Researcher: The target is a Bet v I/Major latex protein domain-containing protein: MSLVGKISTEIGVHATAAKWFNLFATKLHHVQNLTDRVHGTKLHHGEDWHHNESIKHWTYTIDGKVTTCQERIESVDEANKTIIYKLFNGDIDQQFKHFKLIFQAIEKNDGGAIIKWTIEYEKVADEVDPPYGYIEYVHKCTRDIDAHLLKA

The starting binder is: EEEPFVLRSSDSSIDAYAVARPIDEGDYRFYVFISDKGSDDEIVIIFDSFDDLKSRLELEYPFEIERVV

Predicted starting complex, target first:
């Protein structure tokens, strides 16, 4: 069994792909107010939340356990509404040596969107499970955020 | 009356299966696991109802849903 893997999920949402992308590309710090799975975030290094040199600290819940990481934007692709984050330094290190989280908002014909989350990861050891807990986490966050983007 | 089910793909290059997990009394969350054969890449799709699962999969994937007893 390989330590390196890739896992993704797709969630249908009602807010537009542009609204979703704008939130993550320009208002990332608001996410902590939009879902009960995120407990807080703060700017750890740098002055701009959306610059690729800025490091953020995050506290959130995975499988009922409070978990921490730092995060940095690796790239932003406006044309494809895709943002790549690297997650590192924190409780996440107990399970994953490398962890890349990829957000994509995909436009749908019916006025809503599909939100695709992809995790590229390397486990610290063979007995560590793939990050299914993070898949459930982003699924829950996506549903909560969509409800806020649509006005509750 | 809940039954486990297995997804059968008309495309032999794809493996898929689904399970239902209880989350509250009488409520289930459905997990669909999809991968290309020979790939380490996996897609996990989560649904909160069987009807949503069936609608989504029949439109977006070459799967037939087969009830397995």
């Amino acid at each position: 069994m390989s330590l390196v893997g890739k896992i993704s999920t797709e969630i249908g949402v009602h807010a537009t792909a542009a609204k979703w992308f704008n939130l993550f590309a320009t208002k990332l710090h608001h996410v902590q107010n939009l879902t009960d799975r995120v407990h807080g975030t703060k700017l750890h290094h740098g002055e701009d939340w959306h610059h690729n040199e800025s490091i953020k600290h995050w506290t959130y819940t995975i499988d009922g356990k409070v978990t921490t990481c730092q995060e940095r934007i690796e790239s932003v692709d406006e044309a494809n509404k895709t943002i790549i984050y690297k997650l590192f330094n924190g409780d996440i290190d107990q399970q994953f040596k490398h962890f890349k989280l990829i957000f994509q908002a995909i436009e749908k014909n019916d006025g809503g969107a599909i939100i695709k989350w992809t995790i590229e990861y390397e486990k610290v050891a063979d007995e560590v499970d793939p990050p299914y807990g993070y898949i459930e986490y982003v699924h829950k966050c996506t549903r909560d955020i969509d409800a806020h983007l649509l006005k509750a | 009356e809940e039954e486990p089910f297995v997804l059968r793909s008309s495309d032999s290059s794809i493996d898929a299966y689904a399970v239902a997990r209880p989350i509250d009394e009488g409520d289930y969350r459905f997990y669909v696991f999809i991968s290309d054969k020979g790939s380490d890449d996996e897609i996990v799709i989560i649904f909160d109802s069987f009807d949503d699962l069936k609608s989504r999969l029949e439109l977006e994937y070459p799967f037939e849903i087969e009830r397995v007893v």

Modeller: All structures and binding effects here are computed, not measured.

Researcher: The first round makes the binder swaps D40N+D41E+I46M. D40 grazes target S2 and K6, D41 rests against K6, and I46 lies on the target's helix at E136 and H139. What happens?

Modeller: The set is predicted to diminish binding. No reliable pose emerges, so contacts cannot single out a cause.

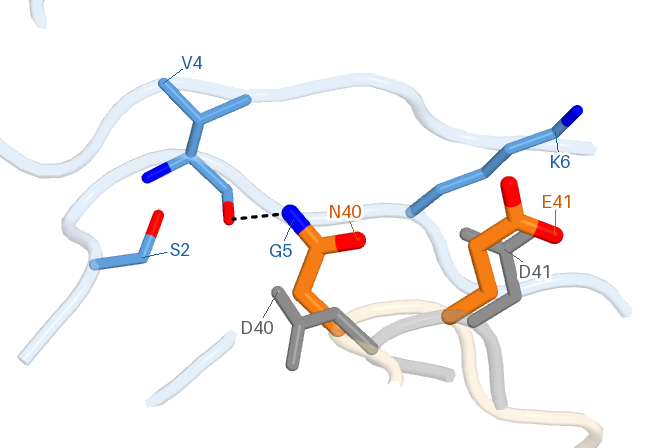
D40N+D41E near target S2 and K6, with old side chains gray, new ones orange and target residues blue. Dashes in these pictures mark polar contacts in a single prediction; the text counts only contacts that most of the models share.

Researcher: And F33S+D41Y+E42L? Binder F33 touches target Y132, and loop residue D41 meets target K6. Binder E42, in strand 4, pairs its backbone with target K6 and S8, and both touches and hydrogen-bonds to Y132.

Modeller: It comes out behind in the prediction, again without a dependable pose. Losing the F33 ring may remove packing, but no swap is isolated.

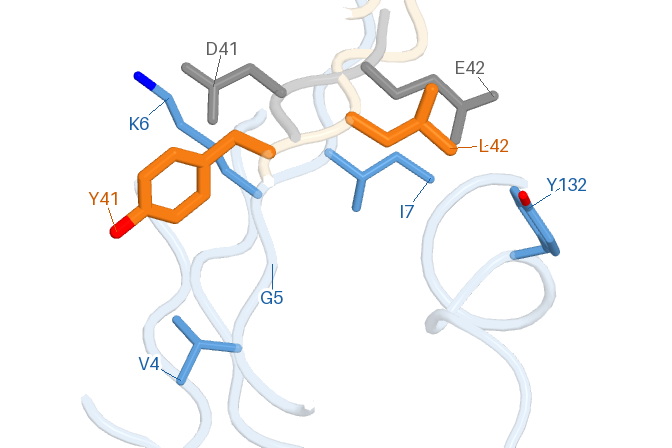
E42L+D41Y beside target K6, I7 and Y132.

Researcher: What about I45L+I65V? I45, in strand 4, skims target T9 and E10, while I65, in strand 5, has no lasting target contact.

Modeller: The pair is predicted to boost binding and becomes the incumbent, the design that later swaps build on. The contacts look the same, leaving the gain unexplained.

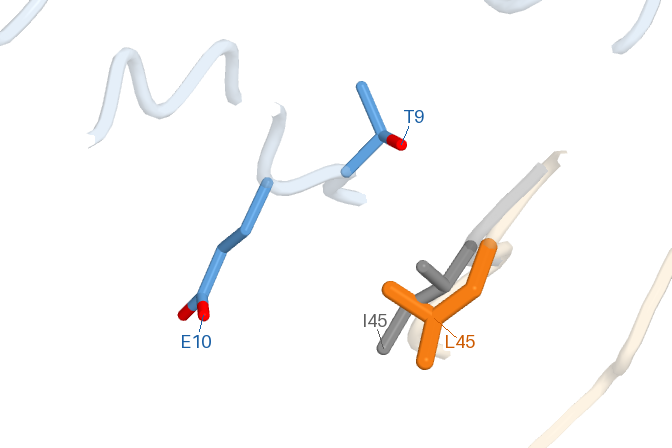
I45L beside target T9 and E10.

Researcher: Next is E42Q+I46M+R56E. E42 pairs with the target's strand, I46 sits on its helix, and R56, in the binder's helix, forms a salt bridge with target E10.

Modeller: That is predicted to be damaging. Q42 and M46 keep the old contacts, but E56 disengages, and binder Y31 loses target E136. Putting an acid opposite acidic E10 plausibly contributes.

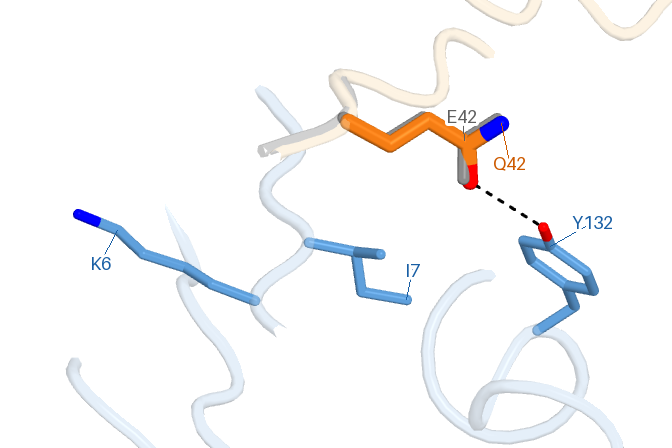
E42Q with target K6, I7 and Y132.

Researcher: How does E42L+I43T fare? E42 hydrogen-bonds to target Y132, and its strand neighbour I43 only brushes target S8.

Modeller: It is predicted to be tolerated, about level with the incumbent, which stays. L42 loses that hydrogen bond but keeps the backbone pairing and lies against target I7 and Y132. Binder D41 gains a salt bridge to target K6, while binder V44 leaves Y132, so gains and losses may cancel.

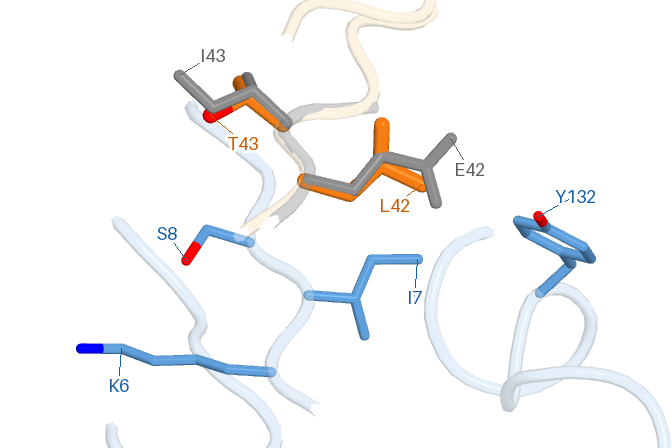
E42L+I43T with target K6, I7, S8 and Y132.

Researcher: What of E42P+R56E, changing the residue paired with target K6 and S8 and the one bridging to target E10?

Modeller: It comes out far behind in the prediction, with no trustworthy pose. Proline lacks the backbone NH used in strand pairing, and E56 may repel target E10. Either could matter.

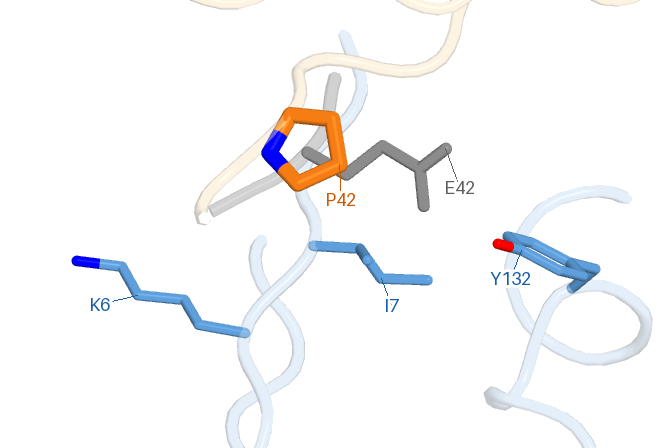
E42P near target K6, I7 and Y132.

Researcher: And I43T+R56F? I43 grazes target S8, and R56 has its salt bridge to target E10.

Modeller: This is predicted to be advantageous, and both swaps carry forward. T43 still only grazes S8, while F56 settles against target E10 and I114. Binder L45 now presses on target T9 and E10, binder I46 gains a backbone hydrogen bond to target H139, and binder E60 no longer sits near the like charge of E10. The ring probably suits the nonpolar surface of I114 and the carbon stem of E10, though its effect is not isolated.

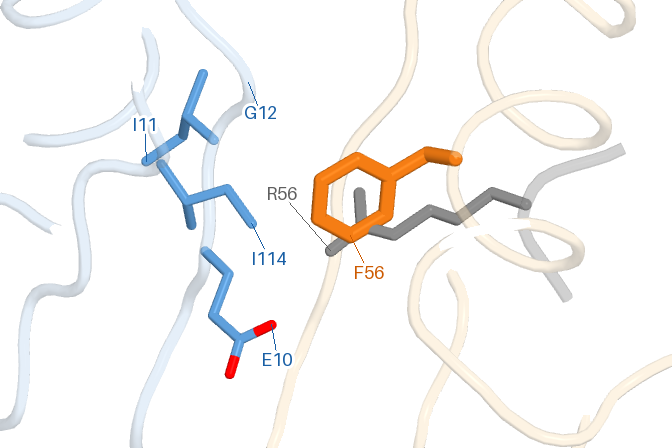
R56F with target E10, G12 and I114.

Researcher: Then E1G+E3K+E60N? E1 and E3, at the binder's tip, make no stable target contact. E60, in its helix, leans on target I114.

Modeller: It comes out ahead in the prediction and is the new incumbent. N60 hardly reaches I114, and the others stay uninvolved, so contacts do not explain it. Shedding negative charge might help near the target's acidic residues.

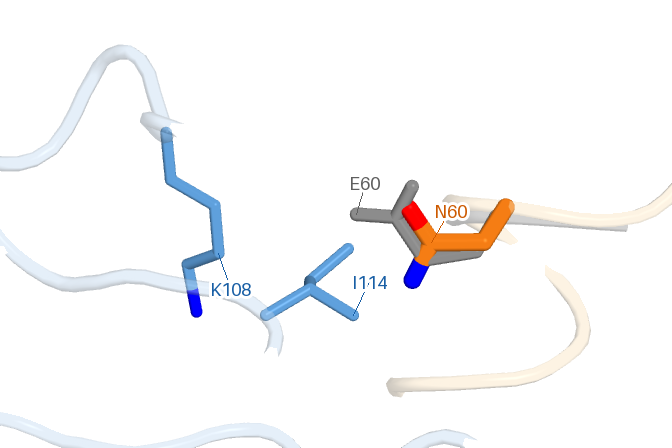
E60N near target K108 and I114.

Researcher: What about E42L+Y61H? E42 touches target I7 and hydrogen-bonds to target Y132, while loop residue Y61 hydrogen-bonds to target E10.

Modeller: The pair is predicted to diminish binding sharply. L42 loses the bond to Y132 but keeps its pairing and packing, and H61 still bonds to E10. Such modest changes do not account for the size of the drop.

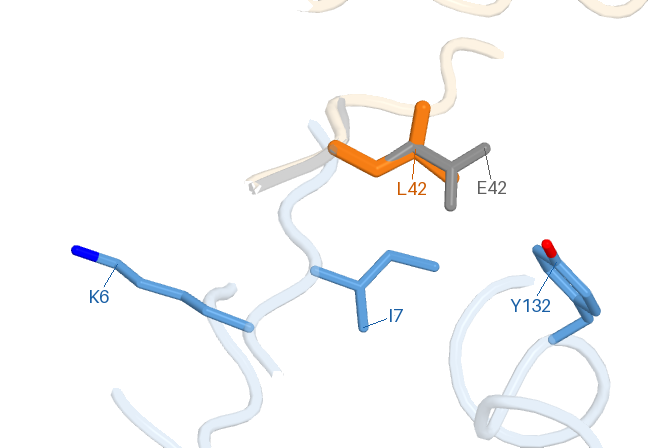
E42L alongside target K6, I7 and Y132.

Researcher: And D48Y+Y61R? Loop residue D48 forms a salt bridge with target R143, and Y61 bonds to target E10.

Modeller: It is predicted to be very damaging. Y48 merely rests on R143, R61 finds no steady partner, and binder Y31 loses target E136. Binder R29 also nears the like charge of target R37. The lost polar contacts probably matter, and a positive charge at 61 seems insufficient to hold E10.

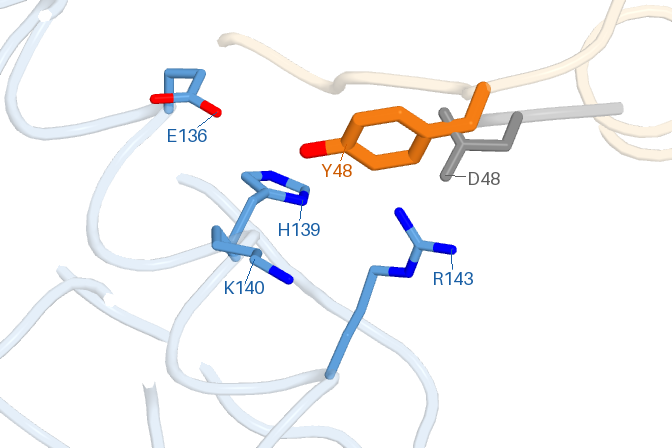
D48Y with target H139, K140 and R143.

Researcher: How about Y28F+Y61H? Y28, in strand 3, has no regular target contact, whereas Y61 reaches target E10.

Modeller: It falls far behind in the prediction. F28 stays uninvolved, and this time H61 lets go of E10. Binder L45 loses target T9, and binder I46 its backbone bond to target H139. The shorter histidine, shared with an earlier large drop, is the likelier cause.

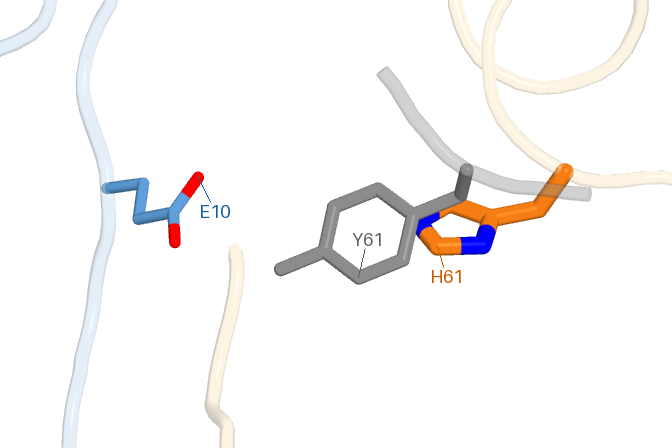
Y61H near target E10.

Researcher: Next is D11N+I23V+E42L. Loop residue D11 and strand residue I23 lack steady target contacts. E42 lies against target I7 and bonds to target Y132.

Modeller: This is predicted to diminish binding. L42 keeps its pairing and packing but not the hydrogen bond to Y132. Since that loss is tolerated alongside I43T in an earlier round, the other swaps may contribute, perhaps through the binder's fold.

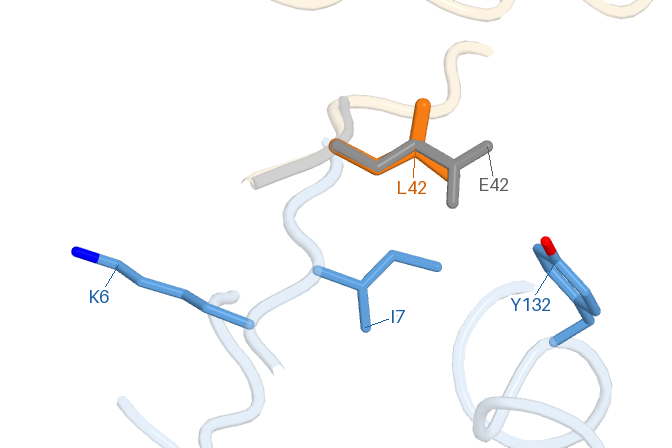
E42L facing target K6, I7 and Y132.

Researcher: And S10P+Y61H? Binder S10 sits in a loop with no lasting target contact, and Y61 bonds to target E10.

Modeller: It is predicted to be strongly damaging. Neither new residue holds the target, binder L45 loses target T9 and E10, and binder I46 loses its bond to target H139. Every variant replacing Y61 drops steeply, suggesting that tyrosine helps seat this side of the interface, although it is never swapped alone.

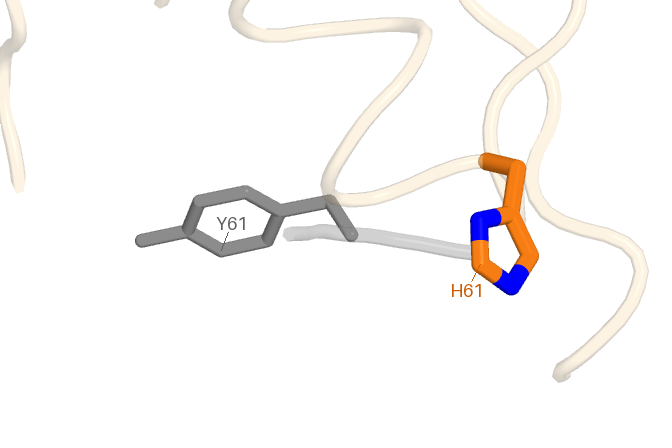
Y61H, with the old binder laid onto the new pose and no target residue close enough to draw.

Researcher: What of E25D+E42L? Loop residue E25 has no stable target contact, and E42 meets target K6, I7, S8 and Y132.

Modeller: It comes out about level in the prediction, so the incumbent stays. L42 again preserves the backbone pairing and packing, which suggests that the hydrogen bond to Y132 is dispensable.

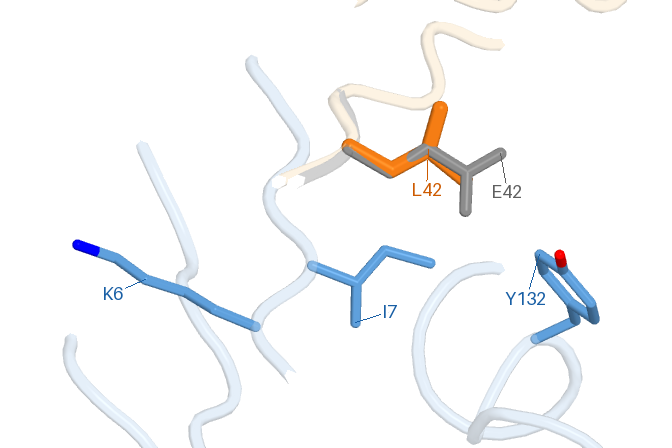
E42L next to target K6, I7 and Y132.

Researcher: How does D41N+E42I+I46L do? D41 rests on target K6, E42 on target I7 and Y132, and I46 on target E136 and H139.

Modeller: It is predicted to diminish binding. N41 adds a hydrogen bond to target S8, but I42 retains only backbone pairing, L46 loses the backbone bond to H139, and binder V44 leaves I7. A looser fit along the strand may outweigh the new bond.

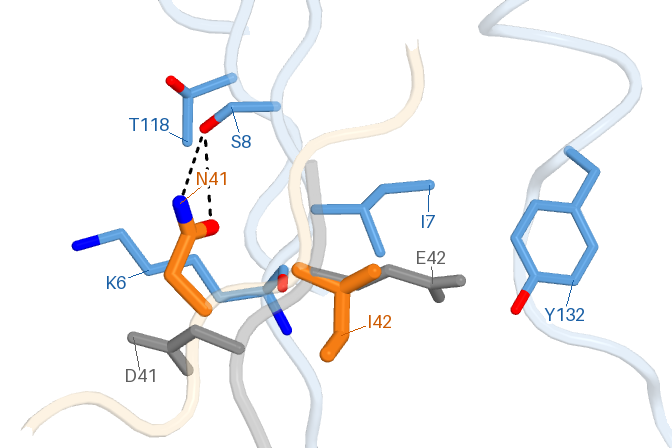
E42I+D41N with target K6, I7, S8 and Y132.

Researcher: And I46D+F56Y? I46 lies against target E136 and H139, and F56 against target E10 and I114.

Modeller: It comes out far behind in the prediction, with no reliable pose. Replacing a hydrophobic side chain with an acid beside E136 is the likelier problem, though the added hydroxyl at 56 cannot be excluded.

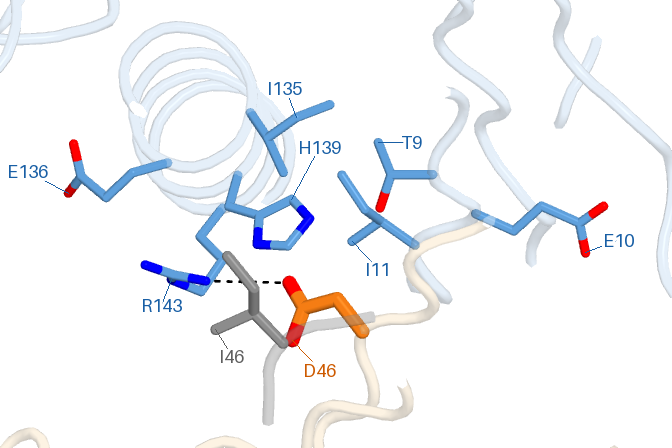
I46D among target I135, E136, H139 and R143.

Researcher: What about Y31K+V44T? Y31, in strand 3, touches and hydrogen-bonds to target E136. V44 nestles among target I7, Y132 and I135, with backbone bonds to target S8 and T9.

Modeller: The pair is predicted to be severely damaging, and no dependable pose remains. Threonine may bury a hydroxyl in a hydrophobic patch, and lysine may not replace the ring's packing. Their effects cannot be separated.

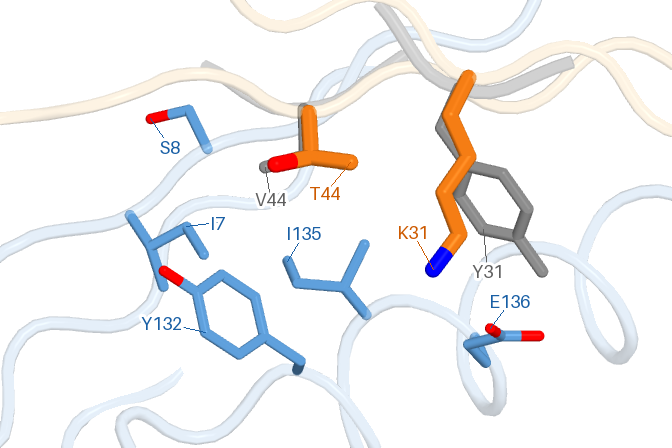
V44T+Y31K laid onto the earlier design's pose, with target I7, Y132, I135 and E136.

Researcher: Which design is best overall?

Modeller: The one carrying E1G+E3K+I43T+I45L+R56F+E60N+I65V, which comes out far ahead of the start in the prediction and has a confidently modelled interface: GEKPFVLRSSDSSIDAYAVARPIDEGDYRFYVFISDKGSDDETVLIFDSFDDLKSFLELNYPFEVERVV

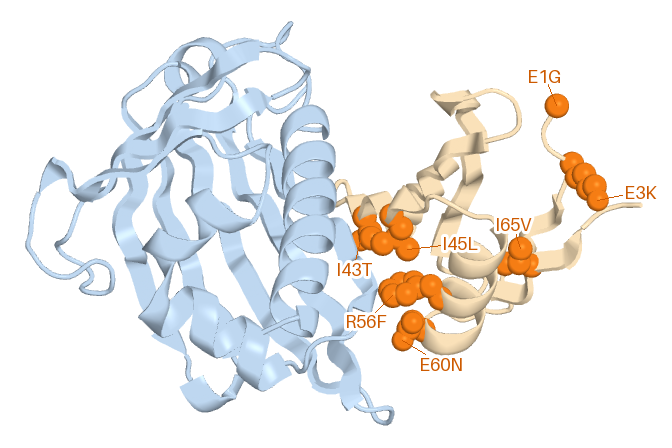
The final complex, with the target pale blue, the binder pale orange and side chains that differ from the start as orange spheres.

Researcher: What does this target want from a binder?

Modeller: The predictions favor a binder strand that pairs with the target's backbone at K6 and S8 and sets hydrophobic side chains against its strand and helix. That means valine at binder position 44 for target I7, Y132 and I135, leucine at 45 for target T9 and E10, and isoleucine at 46 for target E136 and H139. Position 42 seems to need backbone pairing plus packing, which glutamate supplies and leucine can sometimes match.

Around that strand, they favor binder F56 over target E10 and I114, and binder Y61 bonded to E10. Binder Y31 and R29 engage target E136, by hydrogen bond and salt bridge respectively, while binder D48 pairs with target R143.

They disfavor proline at 42, acids at 46 or 56, a polar side chain at 44, and replacing Y31, D48 or Y61. Because the swaps come in groups, each preference is an inference, with keeping Y61 among the best supported.